Engineer: The target is Mini-ribonuclease 3 from Eubacteriales: MEACVSGWNQALHLKARDAGEYSPLALAYLGDAVYELAIREMVMNRGNVQVNKMHKQTAGLVKAQAQAGFYRLIEESLTEDEKAVYRRGRNAKSASMAKNATVHDYRMATGFEALIGYLYLTGQFARMAELLGEGLRKMGEIS

The starting minibinder is: DDEDDEDDLEIGDEDDEEVEIIESIEDPDDLMDYYFEVYEAGDMSEASKRLMRRILRRLMRRARELGQAREWRQLYRLLRRELRAQ

Co-folded model of the target and the binder:
């Protein structure tokens, strides 16, 4: 992860920016992609199955309800700074909705994605992996 | 289009303390934060839902007073509707 991201920064000419310059919704925008990448890798690793089945497994883990549940499983392991980032995303002024998601689940999922985006953007890859592993283990998705 | 379902307040020591906390918060962003802290800690009891509805009512009152009603109204309505469905 770290070596790959370092190559991306150079190849894409990415400039270092303070994570605090981004809105919580921008952090969630990034975290959505980062979380889904992790889930897709885990799903692929389970075995060579039809792609349609991979999409179904992935969808079940990235939907708002699943992300809200994920947050609840890891919340006691978060630092105060990490909780603050989650709360900024959860509380953001937006009436956006995912189809078939409750408002409460959607807001919590946005907070969770903001946290993931923050950890990724600030280079805290080991911490992000630790939290993802904890949540997936508690969900019974990995050992 | 303000649906205030609040009857006479059930005044008890616990309700008084929580009402004082809500009324001490001026910023709609901080009221939303308190709302979700109650939601995440709560068991969706009738007392917790009553508290959450009070927080939302104060949030909209403060938002109107600050000229922010348009920013908060749609989210407020969605959350109120969802609390009733629970």
């Amino acid at each position: 992860m770290e070596a790959c991201v370092s190559g991306w920064n150079q190849a894409l000419h990415l400039k270092a920016r303070d994570a605090g310059e981004y809105s919580p919704l921008a952090l969630a925008y990034l975290g959505d992609a980062v979380y889904e990448l992790a889930i897709r890798e885990m799903v692929m690793n389970r075995g060579n199955v039809q792609v349609n089945k991979m999409h179904k497994q992935t969808a079940g883990l990235v939907k708002a309800q699943a992300q809200a549940g994920f947050y609840r499983l890891i919340e006691e392991s978060l630092t105060e700074d990490e909780k603050a980032v989650y709360r900024r995303g959860r509380n953001a002024k937006s009436a956006s909705m995912a189809k078939n998601a409750t408002v409460h689940d959607y807001r919590m999922a946005t907070g969770f994605e903001a946290l993931i985006g923050y950890l990724y953007l600030t280079g805290q890859f080991a911490r992000m992996a630790e939290l993802l592993g904890e949540g997936l283990r508690k969900m019974g998705e990995i050992s | 289009d303000d649906e205030d379902d609040e009857d006479d307040l059930e005044i008890g020591d616990e309700d008084d303390e929580e009402v004082e906390i809500i009324e001490s918060i001026e910023d709609p962003d901080d009221l939303m934060d308190y709302y979700f802290e109650v939601y995440e800690a709560g068991d969706m009891s009738e007392a917790s839902k009553r508290l959450m509805r009070r927080i939302l009512r104060r949030l909209m009152r403060r938002a109107r007073e600050l000229g922010q009603a348009r920013e908060w109204r749609q989210l407020y309505r969605l959350l109120r509707r969802e609390l009733r469905a629970q």

Analyst: All structures and binding outcomes here are computed, not measured.

Engineer: What do Y39I, E40K and L83N do together?

Analyst: The modelled interface deteriorates sharply, with no reliable placement for the binder. In the starting design, its Tyr39 rests against target His104 and Met108, while Leu83 only grazes His104. Its Glu40 forms a salt bridge with target Arg90 and hydrogen bonds with Tyr86 and, through backbone, Arg72. Lysine could repel those arginines, but the edits can't be judged separately.

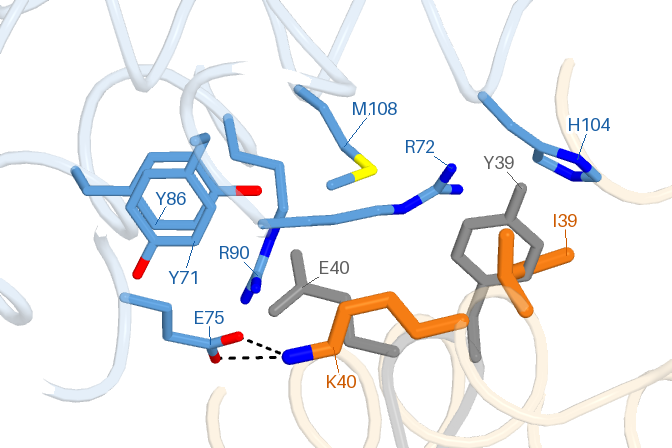
Binder edits E40K and Y39I near target Arg90, His104 and Met108, with old side chains gray, new ones orange and target residues blue. Throughout, dashed lines are the polar contacts of just the one model drawn; a bond that most other predictions lack is treated as absent in the text.

Engineer: What about E40A, L75T and L79W?

Analyst: This mutant is a poorer predicted binder than the start, which remains the running best. Of the glutamate's contacts, binder Ala40 keeps only the backbone hydrogen bond. Thr75 loses leucine's light touch on the target, and Trp79 lies against target Val103 and Arg107 instead of Val103 and His104. Binder Glu82 also loses its hydrogen bonds to the target backbone, so several causes are possible.

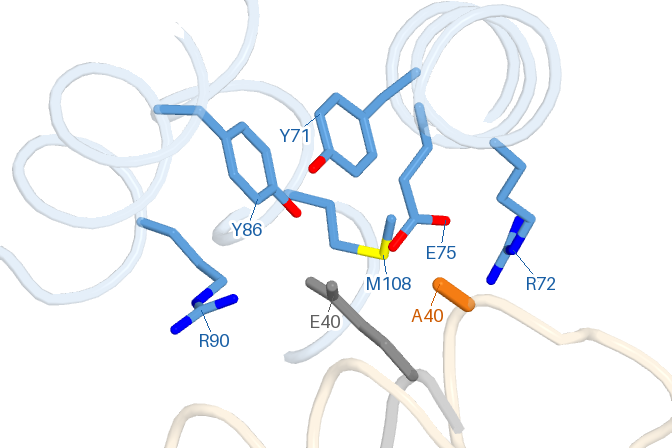
E40A beside target Arg72, Tyr86 and Arg90.

Engineer: And D29N alone?

Analyst: The modelled interface deteriorates. Binder Asp29 only brushes target Lys93, and asparagine brushes both Lys93 and Asn91. Losing a negative charge near the lysine may matter, but such faint contacts don't settle it.

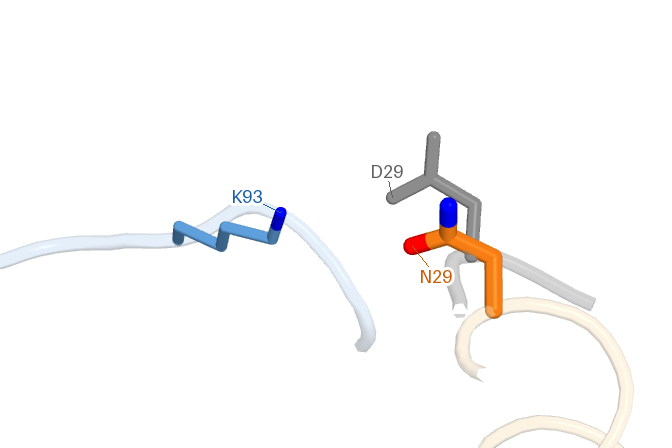
D29N with target Lys93.

Engineer: How does L79A fare?

Analyst: Predicted binding is about unchanged, and the edit isn't kept. Binder Leu79 sits against target Val103 and His104, which alanine hardly reaches. Elsewhere, binder Leu75 settles against Val103 and Asp29 pairs with target Lys93, perhaps compensating. A large side chain seems dispensable at 79.

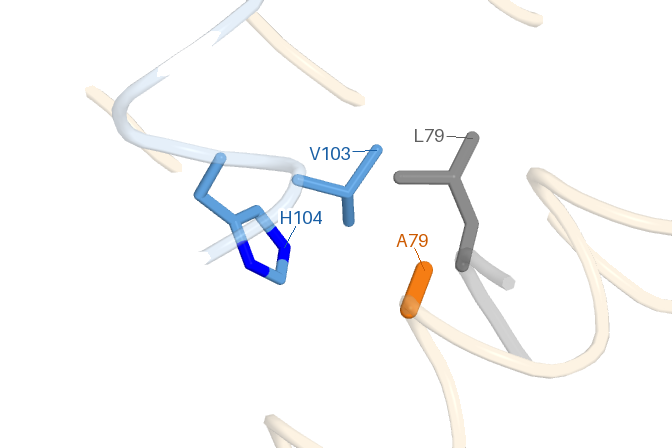
L79A facing target Val103 and His104.

Engineer: What happens with E82D?

Analyst: It gives a poorer predicted binder. Binder Glu82, in helix 5, lies along target Thr102, Val103 and His104, hydrogen bonding to the backbone of the latter two and to the histidine side chain. Aspartate keeps the Val103 bond but loses His104. The charge is the same, so its shorter reach is the likely problem.

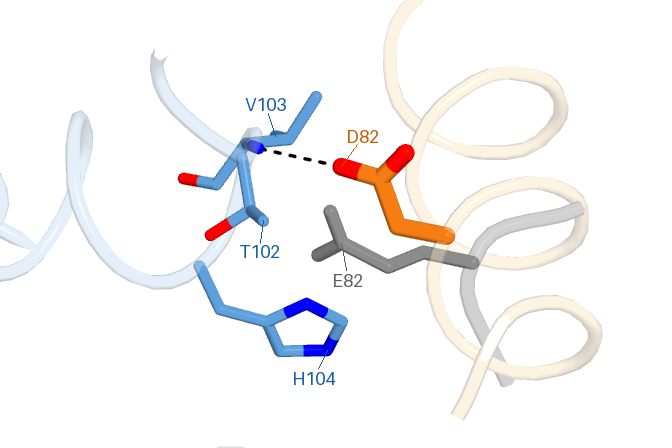
E82D at target Thr102, Val103 and His104.

Engineer: And lengthening an acid, with D33E?

Analyst: The modelled interface holds roughly level, so Asp33 stays. That binder residue forms salt bridges with target Arg87 and Arg90 and a hydrogen bond with Asn91, whereas glutamate only skims them. The contacts don't explain this tolerance, though keeping a negative charge near the arginines may be enough.

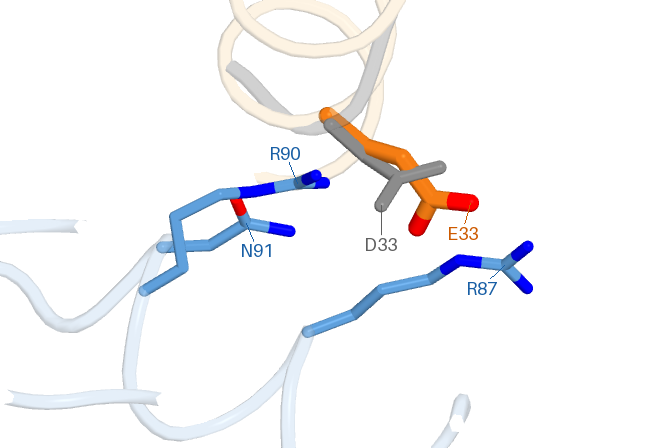
D33E near target Arg87, Arg90 and Asn91.

Engineer: What comes of D33Q, E40P and E82K?

Analyst: The mutant is a far poorer predicted binder, with no trustworthy bound arrangement. The binder loses the acids that engage target Arg87, Arg90 and the backbone around His104, and proline may also distort its helix 3. No single edit can be blamed.

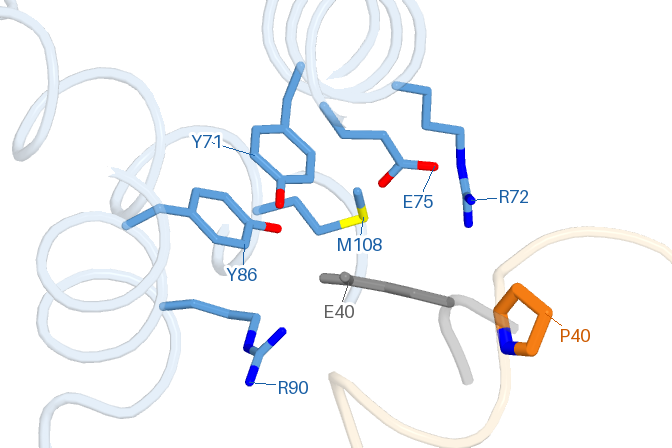
E40P laid onto the earlier design's pose, near target Arg72, Tyr86 and Arg90.

Engineer: What does E40G do by itself?

Analyst: The modelled interface deteriorates badly, and the binder's position becomes uncertain. Glycine has no side chain to pair with target Arg90 or nestle against Tyr86 and Met108, and it tends to loosen helices. Glu40 looks valuable despite lying near the like charge of target Glu75.

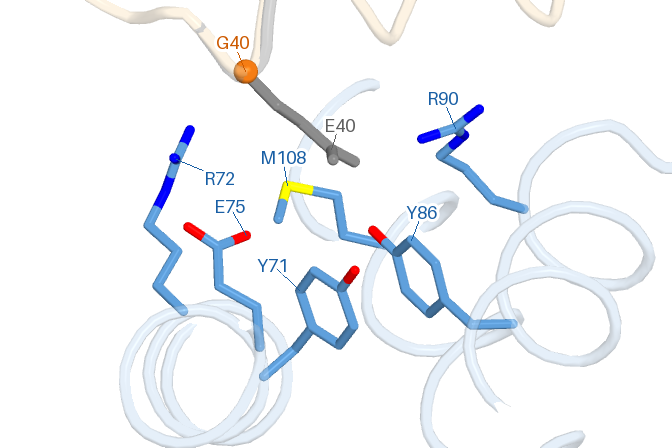
E40G overlaid on the earlier design's pose, with target Glu75, Tyr86, Arg90 and Met108.

Engineer: How about E71D?

Analyst: This is a poorer predicted binder. Binder Glu71 lies against target Lys93 and forms a salt bridge with it. Aspartate may be too short to do the same, but the mutant's placement is too uncertain to tell.

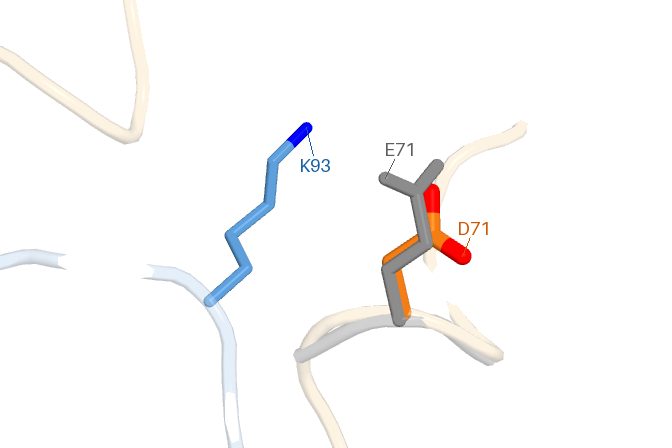
E71D set onto the earlier design's pose, beside target Lys93.

Engineer: And E82L?

Analyst: The modelled interface deteriorates severely, leaving no dependable pose. Leucine offers bulk but cannot make the glutamate's hydrogen bonds to target Val103 and His104. Alongside E82D, this suggests that the position needs both reach and a hydrogen-bond acceptor.

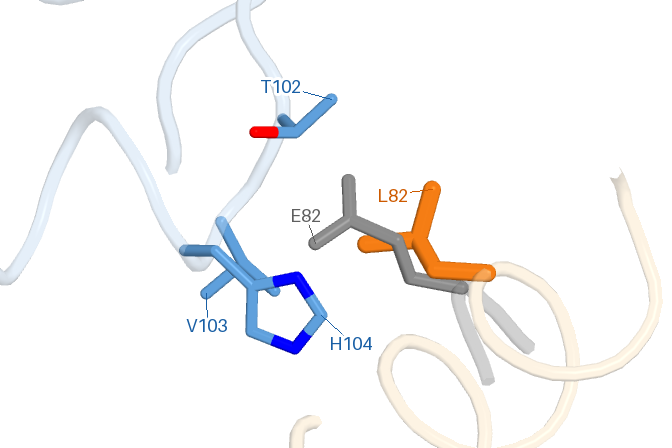
E82L against target Thr102, Val103 and His104.

Engineer: What does M32L do?

Analyst: It makes a better predicted binder and becomes the running best. Binder Met32 rests on target Asn91, whereas leucine only lightly touches Asn91 and Arg107. Meanwhile, binder Leu75 comes to lie against Arg107, and Gln74 leaves target Ala95. The less flexible leucine may help neighbouring side chains settle, but the contacts offer no clear explanation.

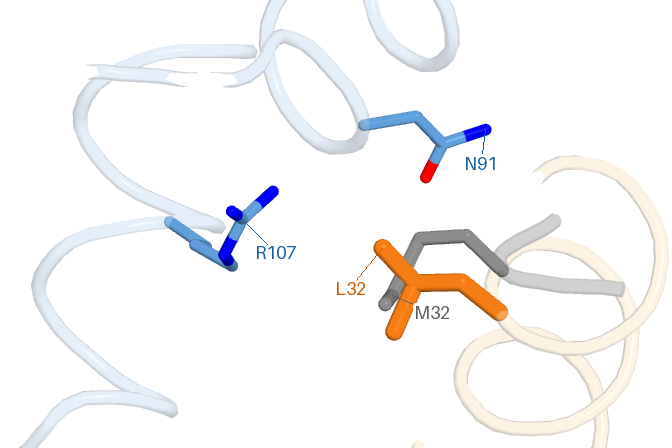
M32L with target Asn91 and Arg107.

Engineer: On that background, what about F36L?

Analyst: The modelled interface deteriorates greatly. Binder Phe36 spans target Arg90, His104 and Arg107, while leucine contacts only Arg90 and Asn91. Binder Tyr39 also loses target Met108, and Leu78 loses Val103. A broad aromatic face suits flat arginine and histidine groups, and probably holds the surrounding contacts in place.

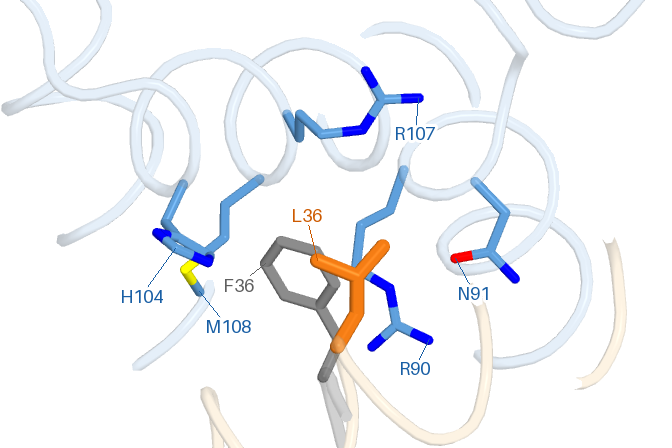
F36L among target Arg90, Asn91, His104 and Arg107.

Engineer: What of Y39H, E40F and E82S?

Analyst: Together they yield a much poorer predicted binder that can't be placed with confidence. Binder Tyr39, which covers target His104 and Met108, gets smaller, and the glutamates that bond to Arg90 and His104 are gone. Removing either glutamate is costly in other mutants, so this says little about histidine at 39.

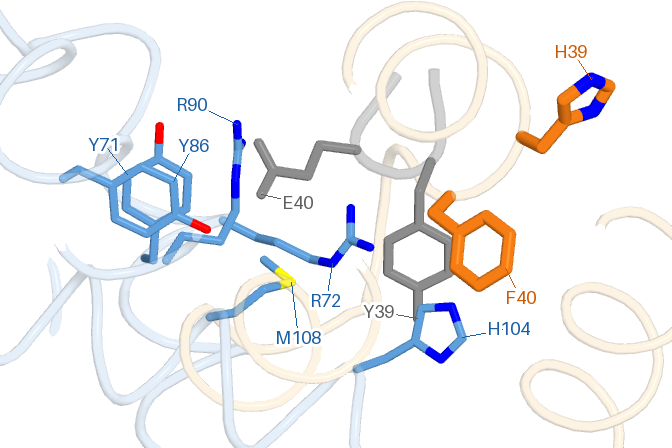
E40F and Y39H laid onto the earlier design's pose, near target Tyr86, Arg90, His104 and Met108.

Engineer: And L32N?

Analyst: The modelled interface deteriorates steeply. Yet where leucine only grazes target Asn91 and Arg107, asparagine rests against the former and hydrogen bonds to the latter. Binder Tyr39 does lose target Met108. Since methionine and leucine both fare better, the position may favor a nonpolar, helix-friendly residue over an added hydrogen bond.

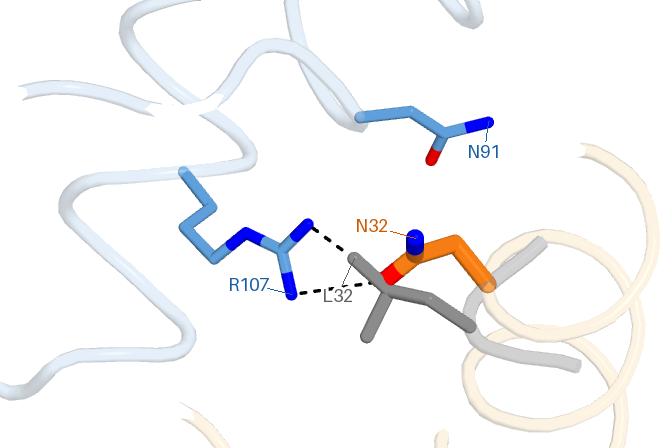
L32N beside target Asn91 and Arg107.

Engineer: How does E40S compare with the running best?

Analyst: It is a far poorer predicted binder. Serine merely skims target Arg72, Glu75 and Met108, losing the bonds to Tyr86 and Arg90. Binder Tyr39 gains a hydrogen bond to Arg72 and Phe36 reaches Met108, but these apparently can't replace a long acidic side chain.

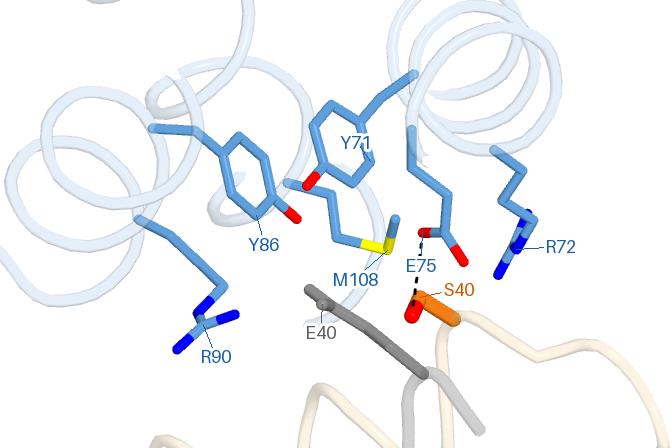
E40S near target Arg72, Glu75, Tyr86 and Arg90.

Engineer: What happens with D29Q, Q68E and L79A?

Analyst: The modelled interface improves greatly, and this becomes the running best, with Leu32 retained. Binder Gln29 hydrogen bonds to the backbone of target Asn91, where aspartate only brushed Lys93. Glu68 forms a salt bridge with Lys93, where glutamine had no lasting contact. Ala79 largely lets go of target Val103 and His104, while binder Leu32 closes on Arg107 and Phe36 on Met108. L79A alone was neutral in the starting design, so the new polar contacts are plausible contributors, but neither edit is isolated.

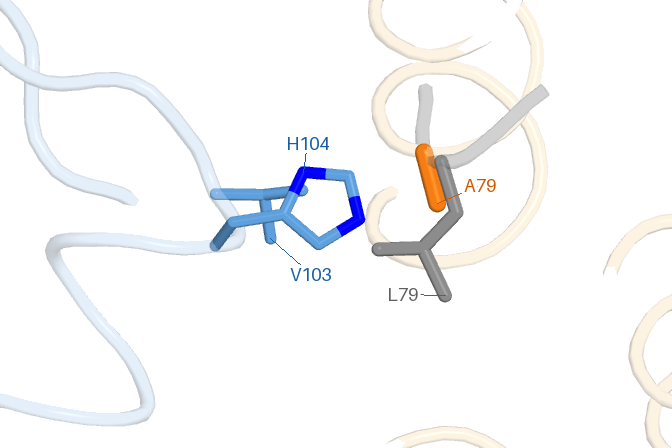
L79A next to target Val103 and His104.

Engineer: From there, what do R70I, E71R and E82L do?

Analyst: The result is a much poorer predicted binder without a credible pose. Binder Arg70 hardly touches target Ala95, so it has little contact to lose. Arginine at 71 would put a positive charge by target Lys93, and Leu82 forfeits the hydrogen bonds to Val103 and His104. That edit was very damaging alone and might suffice here.

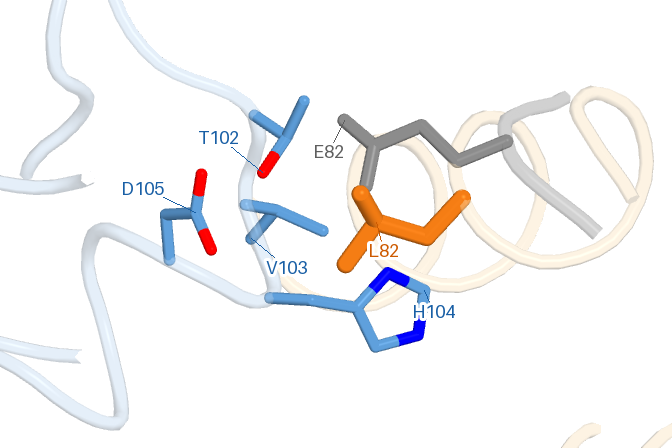
E82L overlaid on the earlier design's pose, by target Thr102, Val103 and His104.

Engineer: And F36L, E71G and Q74R?

Analyst: The modelled interface deteriorates drastically, and no convincing placement emerges. The edits remove the binder's ring against target Arg90, His104, Arg107 and Met108, its Glu71 side chain against Lys93, and its Gln74 against Met97. The loss fits F36L alone, though the other edits may add to it.

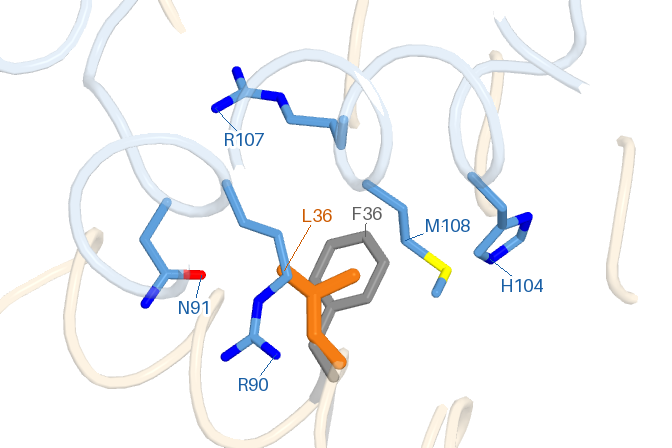
F36L set onto the earlier design's pose, among target Arg90, His104, Arg107 and Met108.

Engineer: Which design is best overall?

Analyst: The one carrying D29Q, M32L, Q68E and L79A, a far better predicted binder than the start, with a confidently modelled interface: DDEDDEDDLEIGDEDDEEVEIIESIEDPQDLLDYYFEVYEAGDMSEASKRLMRRILRRLMRRARELGEAREWRQLYRLARRELRAQ

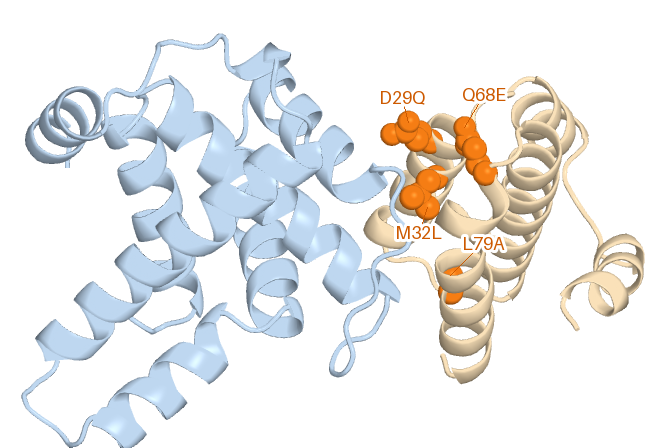
The final complex, with the target pale blue, the binder pale orange and side chains that differ from the start as orange spheres.

Engineer: So what does this target want from a binder?

Analyst: The predictions favor acids around an aromatic centre. In binder helix 3, that means Phe36 against target Arg90, His104, Arg107 and Met108, Glu40 reaching Tyr86 and Arg90, leucine at 32, and either acid at 33. Tyr35 and Tyr39 also contact His104, though neither is tested alone. In binder helix 5, they favor Glu82 bonding to target Val103 and His104, and Glu71 beside Lys93. Gln29 and Glu68 are supported only as part of a combination, and position 79 can be small.

They disfavor shortening the glutamates at 40, 71 or 82, leucine at 36 or 82, and asparagine at 29 or 32. Positive charges in place of those glutamates also look risky, though they appear only alongside other edits.